# Editing a nanobody against ferrous iron transport protein A

The target is ferrous iron transport protein A from *Streptomyces*, possibly a single domain of it, and the binder is a nanobody.

Target sequence: MEPVRKKDIHMTIRYYLSFSMDPLMPREGEGDFNFFALGDGEINSTGGTVVRLDPGQQGSLDVCTSDTRYVRRLEVAELTPGTQLCVVNKGNVGLIEIRALPDPKAPSSYLTFDATIWRQAIRSQ

Starting nanobody: QVQLQESGGGLVQAGGSLRLSCAASGSDISKNQVTWYRQAPGKQREWVATMLSGGYLFYASSVEGRFTLSRDNAKNTVYLQMNSLKPEDTAVYYCNLERGRDEYWGQGTQVTVSS

Structure prediction before any mutation:
């Protein structure tokens, strides 16, 4: 199965990444991978699940489809550069690697990440 | 009680600049989320920019690089510096403060950008 990949995605609050839409870029709204303006920033998935992988753990389609440690949301403060997340929603599987967190000293703040998306990787039996 | 007053709107030619102010009373802007929205005639209200309590600044893609948020905590005021204004920026601009589950709105200030 060939994933769709995009590096260095910059996403601001109130934006989301859709795993099924092309081009693979943030849009205003909510969907598969969201960045919310709550506290100092939160991420979640509308109707989906998020897993933060252990430090040093390498994500893959197999890892992201077998991990049961999912949560509904994560605060940005719980993340560090290099953190990998598995996001599962509507049969799509996303591996998100955090590249940079919002910086209060920057003139504009972003969540910056790489995305690897396996579309329709999960089927109901 | 929490009150917000916007000011600084007006008429300006395309390429010009304006600075909007949102002065708050009854709540500390540095401990709350402050957001600017705008609404043009016949359109839905749209998000412009947000300052989180920690000082993080976020902008809609349509204004990124042209608009700048700042605050003066001593005056309990948030500013929106709007540069390189375009006719598409014409709207009533509203300040919003979120404190927990509560939202507070100002009355708005008109910005009109002529070509």
């Amino acid at each position: 199965m060939e994933p769709v990949r995009k590096k260095d995605i910059h996403m601001t609050i109130r934006y989301y990444l859709s795993f099924s839409m092309d081009p693979l870029m943030p849009r205003e709204g909510e969907g598969d991978f969201n960045f919310f303006a709550l506290g100092d920033g939160e991420i979640n998935s509308t109707g989906g699940t998020v897993v933060r992988l252990d430090p040093g753990q390498q994500g893959s389609l197999d890892v992201c489809t077998s991990d049961t440690r999912y949560v509904r949301r994560l605060e940005v403060a719980e993340l560090t550069p290099g953190t990998q997340l598995c996001v599962v929603n509507k049969g799509n599987v996303g591996l998100i690697e955090i590249r940079a967190l919002p910086d209060p000293k920057a003139p504009s703040s972003y969540l910056t990440f790489d995305a690897t998306i396996w579309r329709q990787a999960i089927r109901s039996q | 009680q929490v009150q917000l007053q916007e000011s600084g709107g007006g008429l300006v030619q395309a390429g010009g600049s304006l600075r909007l102010s949102c002065a708050a009373s009854g709540s500390d802007i540095s401990k709350n989320q402050v957001t600017w929205y705008r609404q043009a005639p016949g359109k839905q209200r749209e998000w412009v920019a947000t300052m989180l309590s920690g000082g993080y600044l976020f902008y809609a893609s349509s204004v990124e690089g042209r608009f700048t948020l700042s605050r003066d905590n001593a005056k309990n005021t948030v500013y929106l510096q709007m540069n390189s204004l375009k006719p598409e920026d014409t709207a009533v601009y509203y300040c919003n403060l979120e404190r927990g589950r509560d939202e507070y709105w100002g009355q708005g200030t008109q910005v009109t950008v002529s070509s």

Every structure and every binding outcome described here was computed, not measured in a laboratory.

## 1. L to M at position 52

The first candidate changed L52, in the binder's second binding loop (CDR2), to M. It was predicted to bind about as well as the starting design, which remained the working design. L52 packed against the target's A37 and D40, and M52 kept both contacts. The likely reason is that the two side chains are similar in size and both nonpolar.

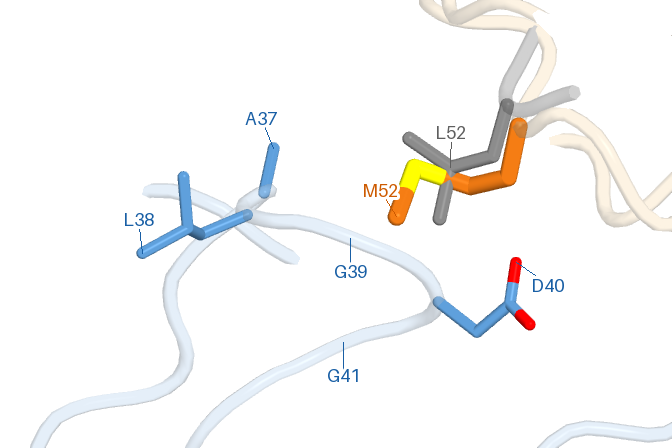
The L to M edit at position 52, with the old side chain in gray, the new one in orange and target residues A37 to G41 in blue. In every panel, a dashed line is a polar contact in that particular model; the text follows the consensus of the predictions, so the two can differ.

## 2. F to K at position 58

Also in CDR2, F58 became K. This candidate was a far poorer predicted binder, and the edit was dropped. In the working design, F58 packed against T12, I13, F35, P102 and S109 of the target. With K58, the prediction did not settle on a trustworthy placement. A charged side chain probably could not replace an aromatic one among these largely nonpolar neighbors.

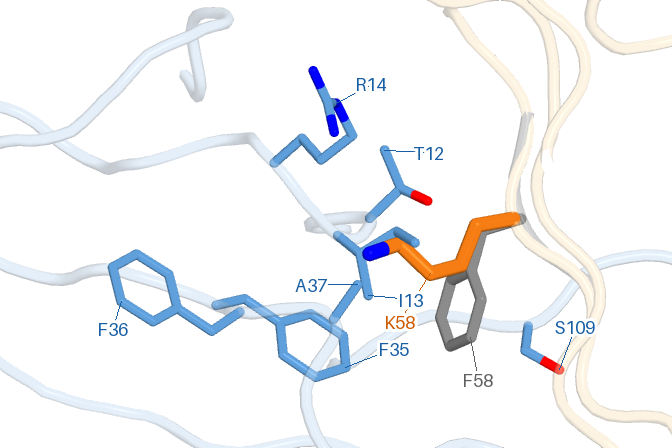
The F to K edit at position 58, laid onto the earlier design's pose, near target residues T12, I13, F35 and S109.

## 3. Q to F at position 33

This edit moved to the first binding loop (CDR1), replacing Q33 with F. The candidate was predicted to bind far worse, so Q33 stayed. Q33 had made only slight contact with the target's A37, and the F33 model gave no reliable placement to compare. One plausible reason is that F is bulkier and lacks Q's polar group.

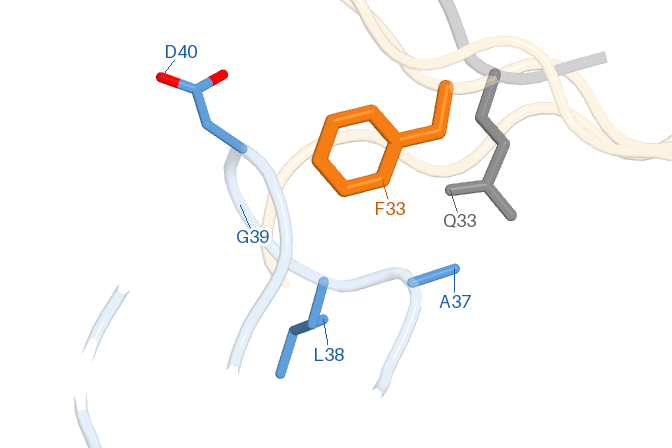
The Q to F edit at position 33, near target residues A37 to D40.

## 4. Y to Q at position 59

At the end of CDR2, Y59 was changed to Q. The result was a poorer predicted binder, though not as drastically as the previous two, and the working design was kept. Y59 had packed against the target's S108. Q59 could not be placed with confidence. The loss of the aromatic ring may be what hurt.

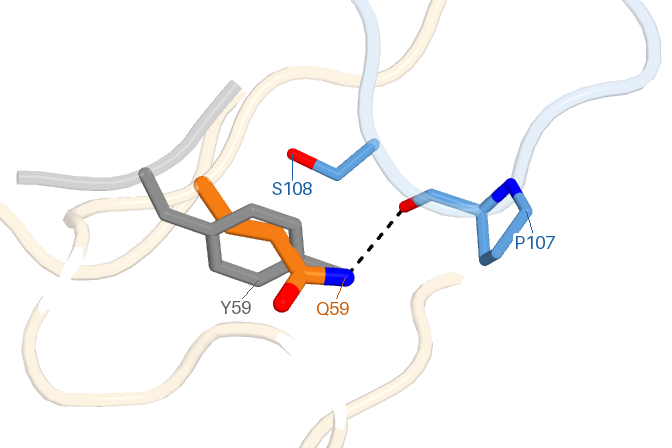
The Y to Q edit at position 59, near target residues P107 and S108.

## 5. T to N at position 35

Back in CDR1, T35 was replaced by N. The candidate was predicted to bind better, and N35 was carried forward into the working design. The contacts do not explain why: neither T35 nor N35 held a steady contact with the target in these models.

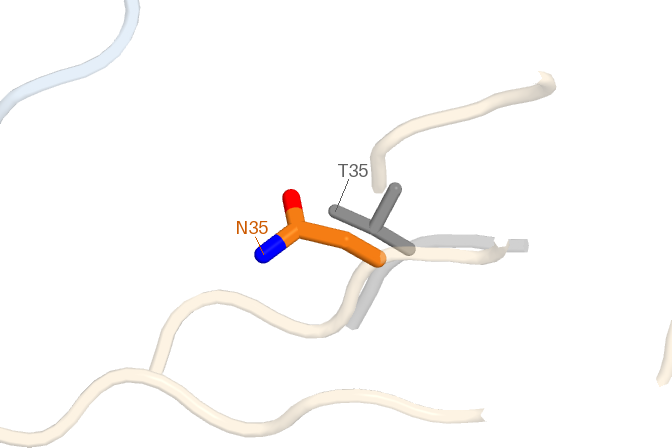
The T to N edit at position 35, where no target residue lies close enough to be drawn.

## 6. Y to W at 56, L to K at 57 and F to S at 58

Three neighboring CDR2 residues changed together. This candidate was predicted to bind far better, and all three edits joined the working design.

Y56 had packed against D40, P102, D103 and P104 of the target. W56 packed instead against F35, V76, A77, P102, P104 and S109, and its side chain hydrogen-bonded to the backbone of P102. L57 had only a backbone-to-backbone hydrogen bond with S109. K57 kept it, added a second backbone hydrogen bond to S109, packed against P107, and reached the backbones of P104 and A106 with its side chain. S58 gave up F58's contacts with F35, P102 and S109, but still touched T12 and I13 and hydrogen-bonded to I13's backbone.

Elsewhere, the binder's Q33 and N35 gained hydrogen bonds to the target's R14, and Q33 another to A37's backbone. Y37 and W47 lost some packing. The added hydrogen bonding plausibly helped, but the gain cannot be assigned to any one edit.

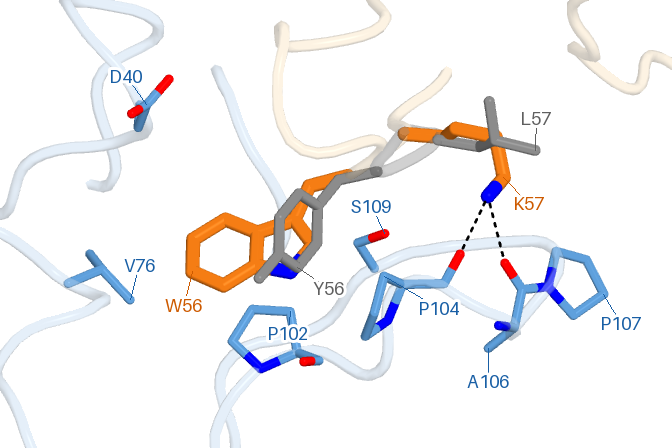
The Y to W edit at position 56 and the L to K edit at position 57, near target residues V76, P102, P104, A106, P107 and S109.

## 7. K to G at position 57

The new K57 was then replaced by G. The candidate was predicted to bind far worse, and K57 stayed. It had been hydrogen-bonding to the backbones of P104 and A106 and packing against P107, alongside its backbone bonds to S109. G57 has no side chain to make the first two kinds of contact, which probably explains the drop. Its own placement was not reliable.

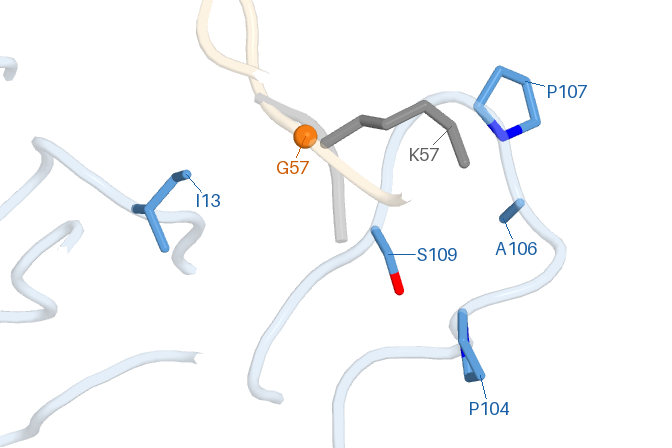
The K to G edit at position 57, near target residues P104, A106, P107 and S109.

## 8. L to W at position 52

Position 52 was tried again, this time with W. It proved a far poorer predicted binder, and L52 was retained. In the working design, L52 packed against the target's I13, A37 and D40. No dependable pose emerged for W52. Since M had been tolerated here in the starting design, sheer bulk is a likely culprit.

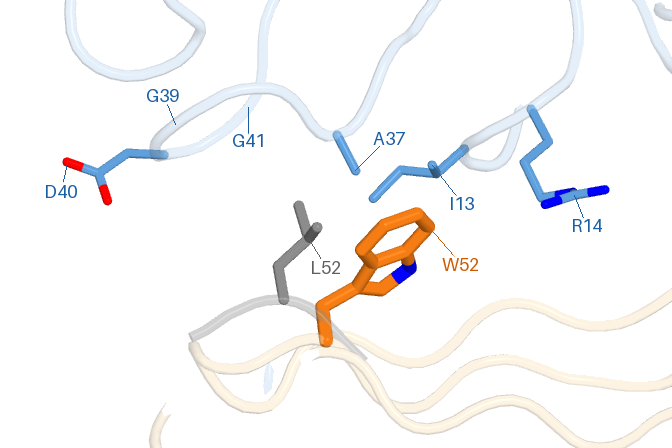
The L to W edit at position 52, near target residues I13, A37 and D40.

## 9. T to V at 50, K to I at 57 and S to I at 58

These three CDR2 edits replaced polar side chains with nonpolar ones. Together they were predicted to bind far worse, and none was kept. T50 had hydrogen-bonded to the target's R14, K57 to the backbones of P104 and A106, and S58 to the backbone of I13. V and I side chains cannot form hydrogen bonds, so losing these is a reasonable explanation. The model left all three new residues without a confident position, and their separate effects are unknown.

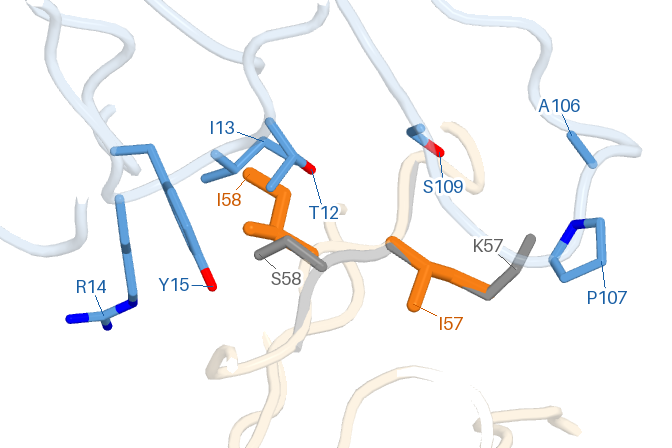
The K to I edit at position 57 and the S to I edit at position 58, laid onto the earlier design's pose, near target residues T12, I13, A106, P107 and S109.

## 10. W to E at position 56

W56 was changed to E. The candidate was a far poorer predicted binder, leaving the working design as it was. W56 had packed against F35, V76, A77, P102, P104 and S109 of the target. A negative charge seems ill suited to such a mostly nonpolar patch, and E56 was not confidently placed.

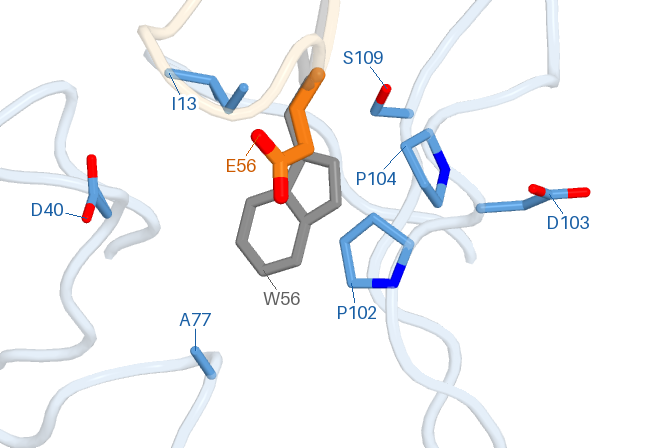
The W to E edit at position 56, laid onto the earlier design's pose, near target residues A77, P102, P104 and S109.

## 11. L to R at position 52

Here L52 became R. Binding was predicted to be far worse, and the edit was not kept. L52's packing against I13, A37 and D40 had no dependable counterpart in the R52 model. R is long and charged, and D40's opposite charge evidently did not make up for that in the prediction.

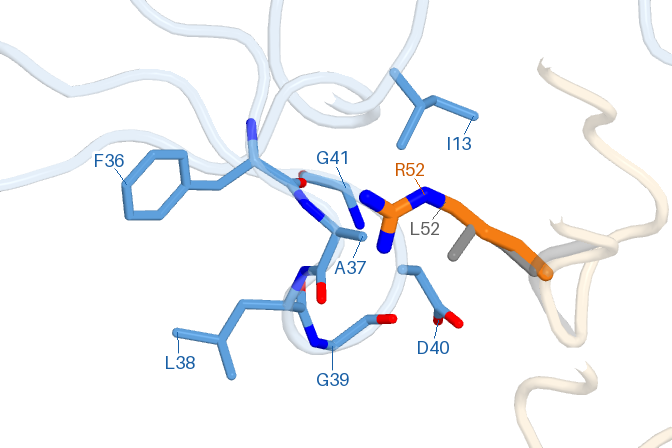
The L to R edit at position 52, laid onto the earlier design's pose, near target residues I13, A37 and D40.

## 12. G to L at position 54

G54, also in CDR2, was replaced by L. This candidate was predicted to bind better, and L54 entered the working design. G54 had only brushed the target's D40 and P104, whereas L54 packed against D40. The binder's L52 lost its own contact with D40 but kept I13 and A37. Added side-chain contact is a modest but plausible reason for the gain.

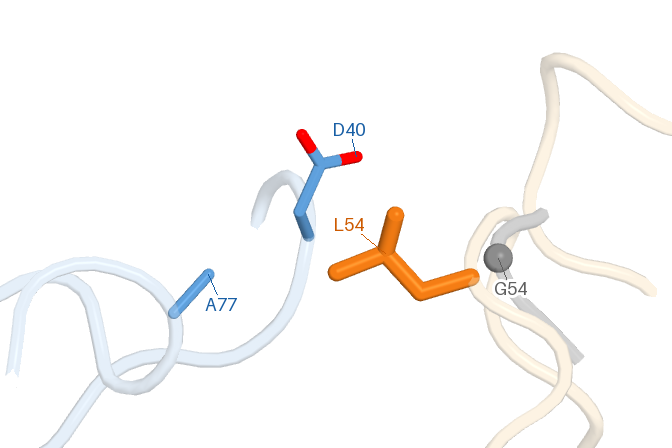
The G to L edit at position 54, near target residues D40 and A77.

## 13. L to K at position 52

With L54 in place, L52 was changed to K. The candidate was predicted to bind far worse, so L52 remained. This time the new side chain was placed: K52 packed against I13 and D40 and hydrogen-bonded to the backbones of A37 and G39. Meanwhile, the binder's Q33 lost its hydrogen bonds to R14 and A37, and N35 lost its bond to R14. The charge at 52 may have cost more than its new bonds returned.

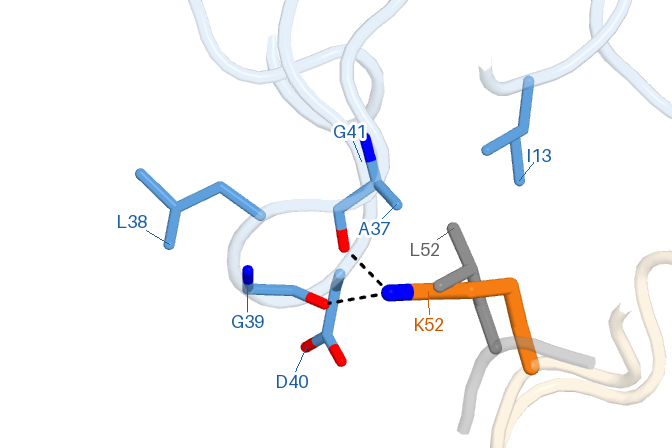
The L to K edit at position 52, near target residues I13, A37, G39 and D40.

## 14. Q to S at 33, L to F at 52 and G to N at 55

This candidate combined one CDR1 edit with two in CDR2. It was a far poorer predicted binder, and all three were discarded. S33 kept a hydrogen bond to A37's backbone but lost Q33's bond to R14, perhaps because S is shorter. F52 packed more widely, against I13, A37, D40 and G41, and N55 hydrogen-bonded to P104's backbone. The binder's E98 even gained a salt bridge with R14, while W56 lost A77 and S61 lost a hydrogen bond to E28. The contacts do not show which edit did the damage.

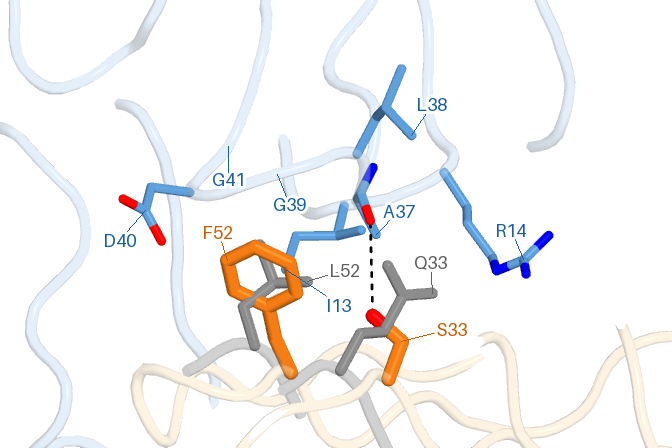
The L to F edit at position 52 and the Q to S edit at position 33, near target residues R14, A37, D40 and G41.

## 15. N to T at 35, W to Y at 56 and S to H at 58

Two of these edits restored starting residues, T35 and Y56, while H58 was new. The combination was predicted to bind far worse, and the working design stood. T35 lost N35's hydrogen bond to R14. Y56 regained D40 and D103 but gave up F35, V76, A77 and the bond to P102's backbone. H58 hydrogen-bonded to T12 and packed against I13, F35 and S109. Q33's hydrogen bonds to R14 and A37 also vanished. Lost hydrogen bonding is a likely factor, though the blame cannot be divided.

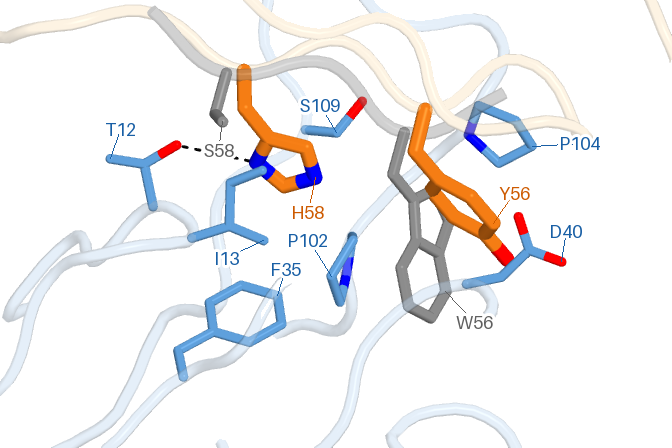
The W to Y edit at position 56 and the S to H edit at position 58, near target residues T12, I13, F35, P102, P104 and S109.

## 16. W to L at position 56

W56 was changed to L. Predicted binding was essentially unchanged, and the working design kept its W. L56 held on to P102, P104 and S109 but lost F35, V76, A77 and the hydrogen bond to P102's backbone. L52 and L54 each gained a contact with D40, which may have offset part of the loss. A nonpolar side chain seems to matter more here than an aromatic one.

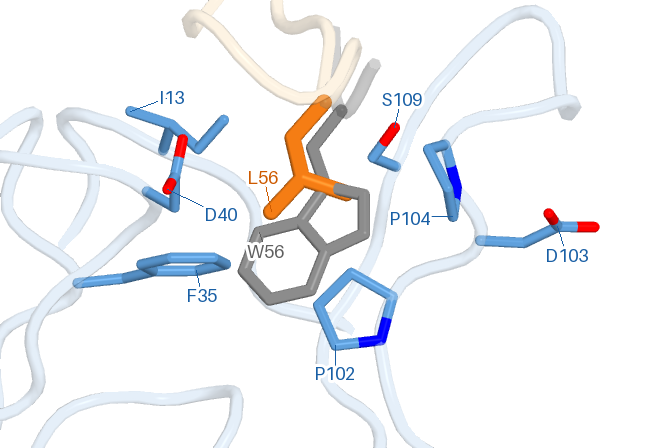
The W to L edit at position 56, near target residues F35, P102, P104 and S109.

## 17. L to V at position 52

At position 52, L was shortened to V. The candidate was predicted to bind worse, and L52 stayed. V52 packed against I13 and D40 but lost A37. W56 gained I13, while S61 lost a hydrogen bond to E28. V's smaller side chain probably filled this spot less well.

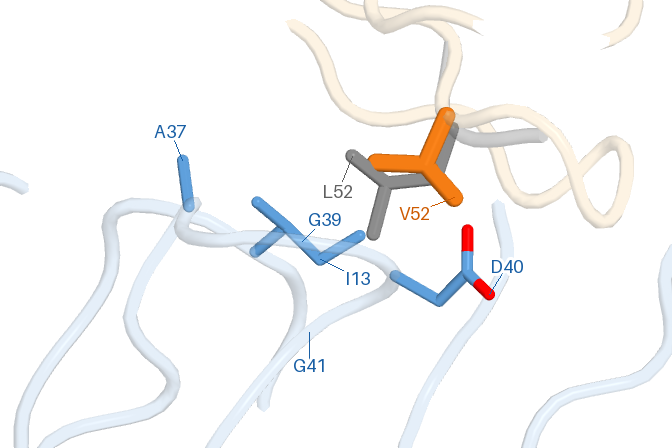
The L to V edit at position 52, near target residues I13, A37 and D40.

## 18. S to T at 53, S to K at 58 and Y to L at 59

Three more CDR2 edits were made together. They gave a far poorer predicted binder, and none was adopted. S53 had hydrogen-bonded to D40, and S58 to I13's backbone. Y59 had packed against S108 and hydrogen-bonded to P107's backbone, a bond that L's side chain cannot make. None of the replacements had a confident position, so the individual effects stay unresolved.

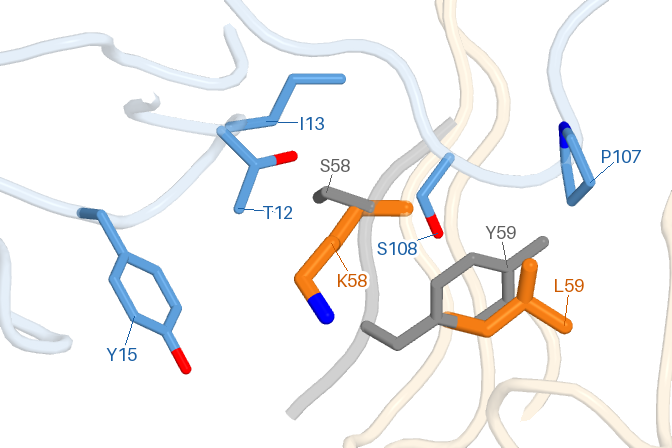
The S to K edit at position 58 and the Y to L edit at position 59, near target residues T12, I13, Y15, P107 and S108.

## The final design

The best design overall was the working design left by the G to L edit at position 54. It differs from the start by N35, L54, W56, K57 and S58, and is predicted to bind far better.

Final nanobody: QVQLQESGGGLVQAGGSLRLSCAASGSDISKNQVNWYRQAPGKQREWVATMLSLGWKSYASSVEGRFTLSRDNAKNTVYLQMNSLKPEDTAVYYCNLERGRDEYWGQGTQVTVSS

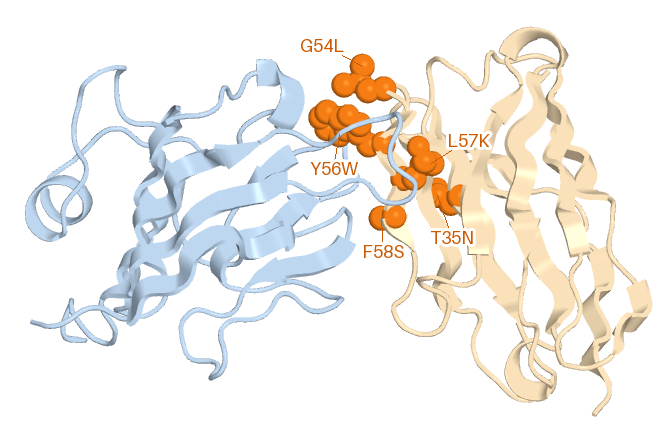
The whole final complex, with the target in pale blue, the binder in pale orange and the side chains that differ from the start as orange spheres.

## What this target wants from a binder

The predictions favor a CDR2 that combines nonpolar side chains with well-placed hydrogen-bonding ones, supported by polar residues in CDR1.

Position 52 favors a mid-sized nonpolar side chain beside I13 and A37. L served best, M matched it in the starting design, and V was worse. W, K and R were far worse, and F failed in company with other edits. Position 56 wants a nonpolar side chain against P102, P104 and S109: W and L were predicted to be about equal, while E was far worse.

Position 57 favors K, which can reach the backbones of P104 and A106. G was far worse there, and I failed within a group. At 58, K is best avoided: it was far worse alone in the starting design and again in a later combination. S belongs to the best design, but it arrived with two other edits, so its own share is unknown. Position 59 favors Y beside S108, since Q was worse and L fell within a failed group.

L at 54 helped on its own, next to D40. In CDR1, Q33 and N35 can both hydrogen-bond to R14. F at 33 was far worse, and N at 35 helped by itself, for reasons the contacts did not reveal at the time.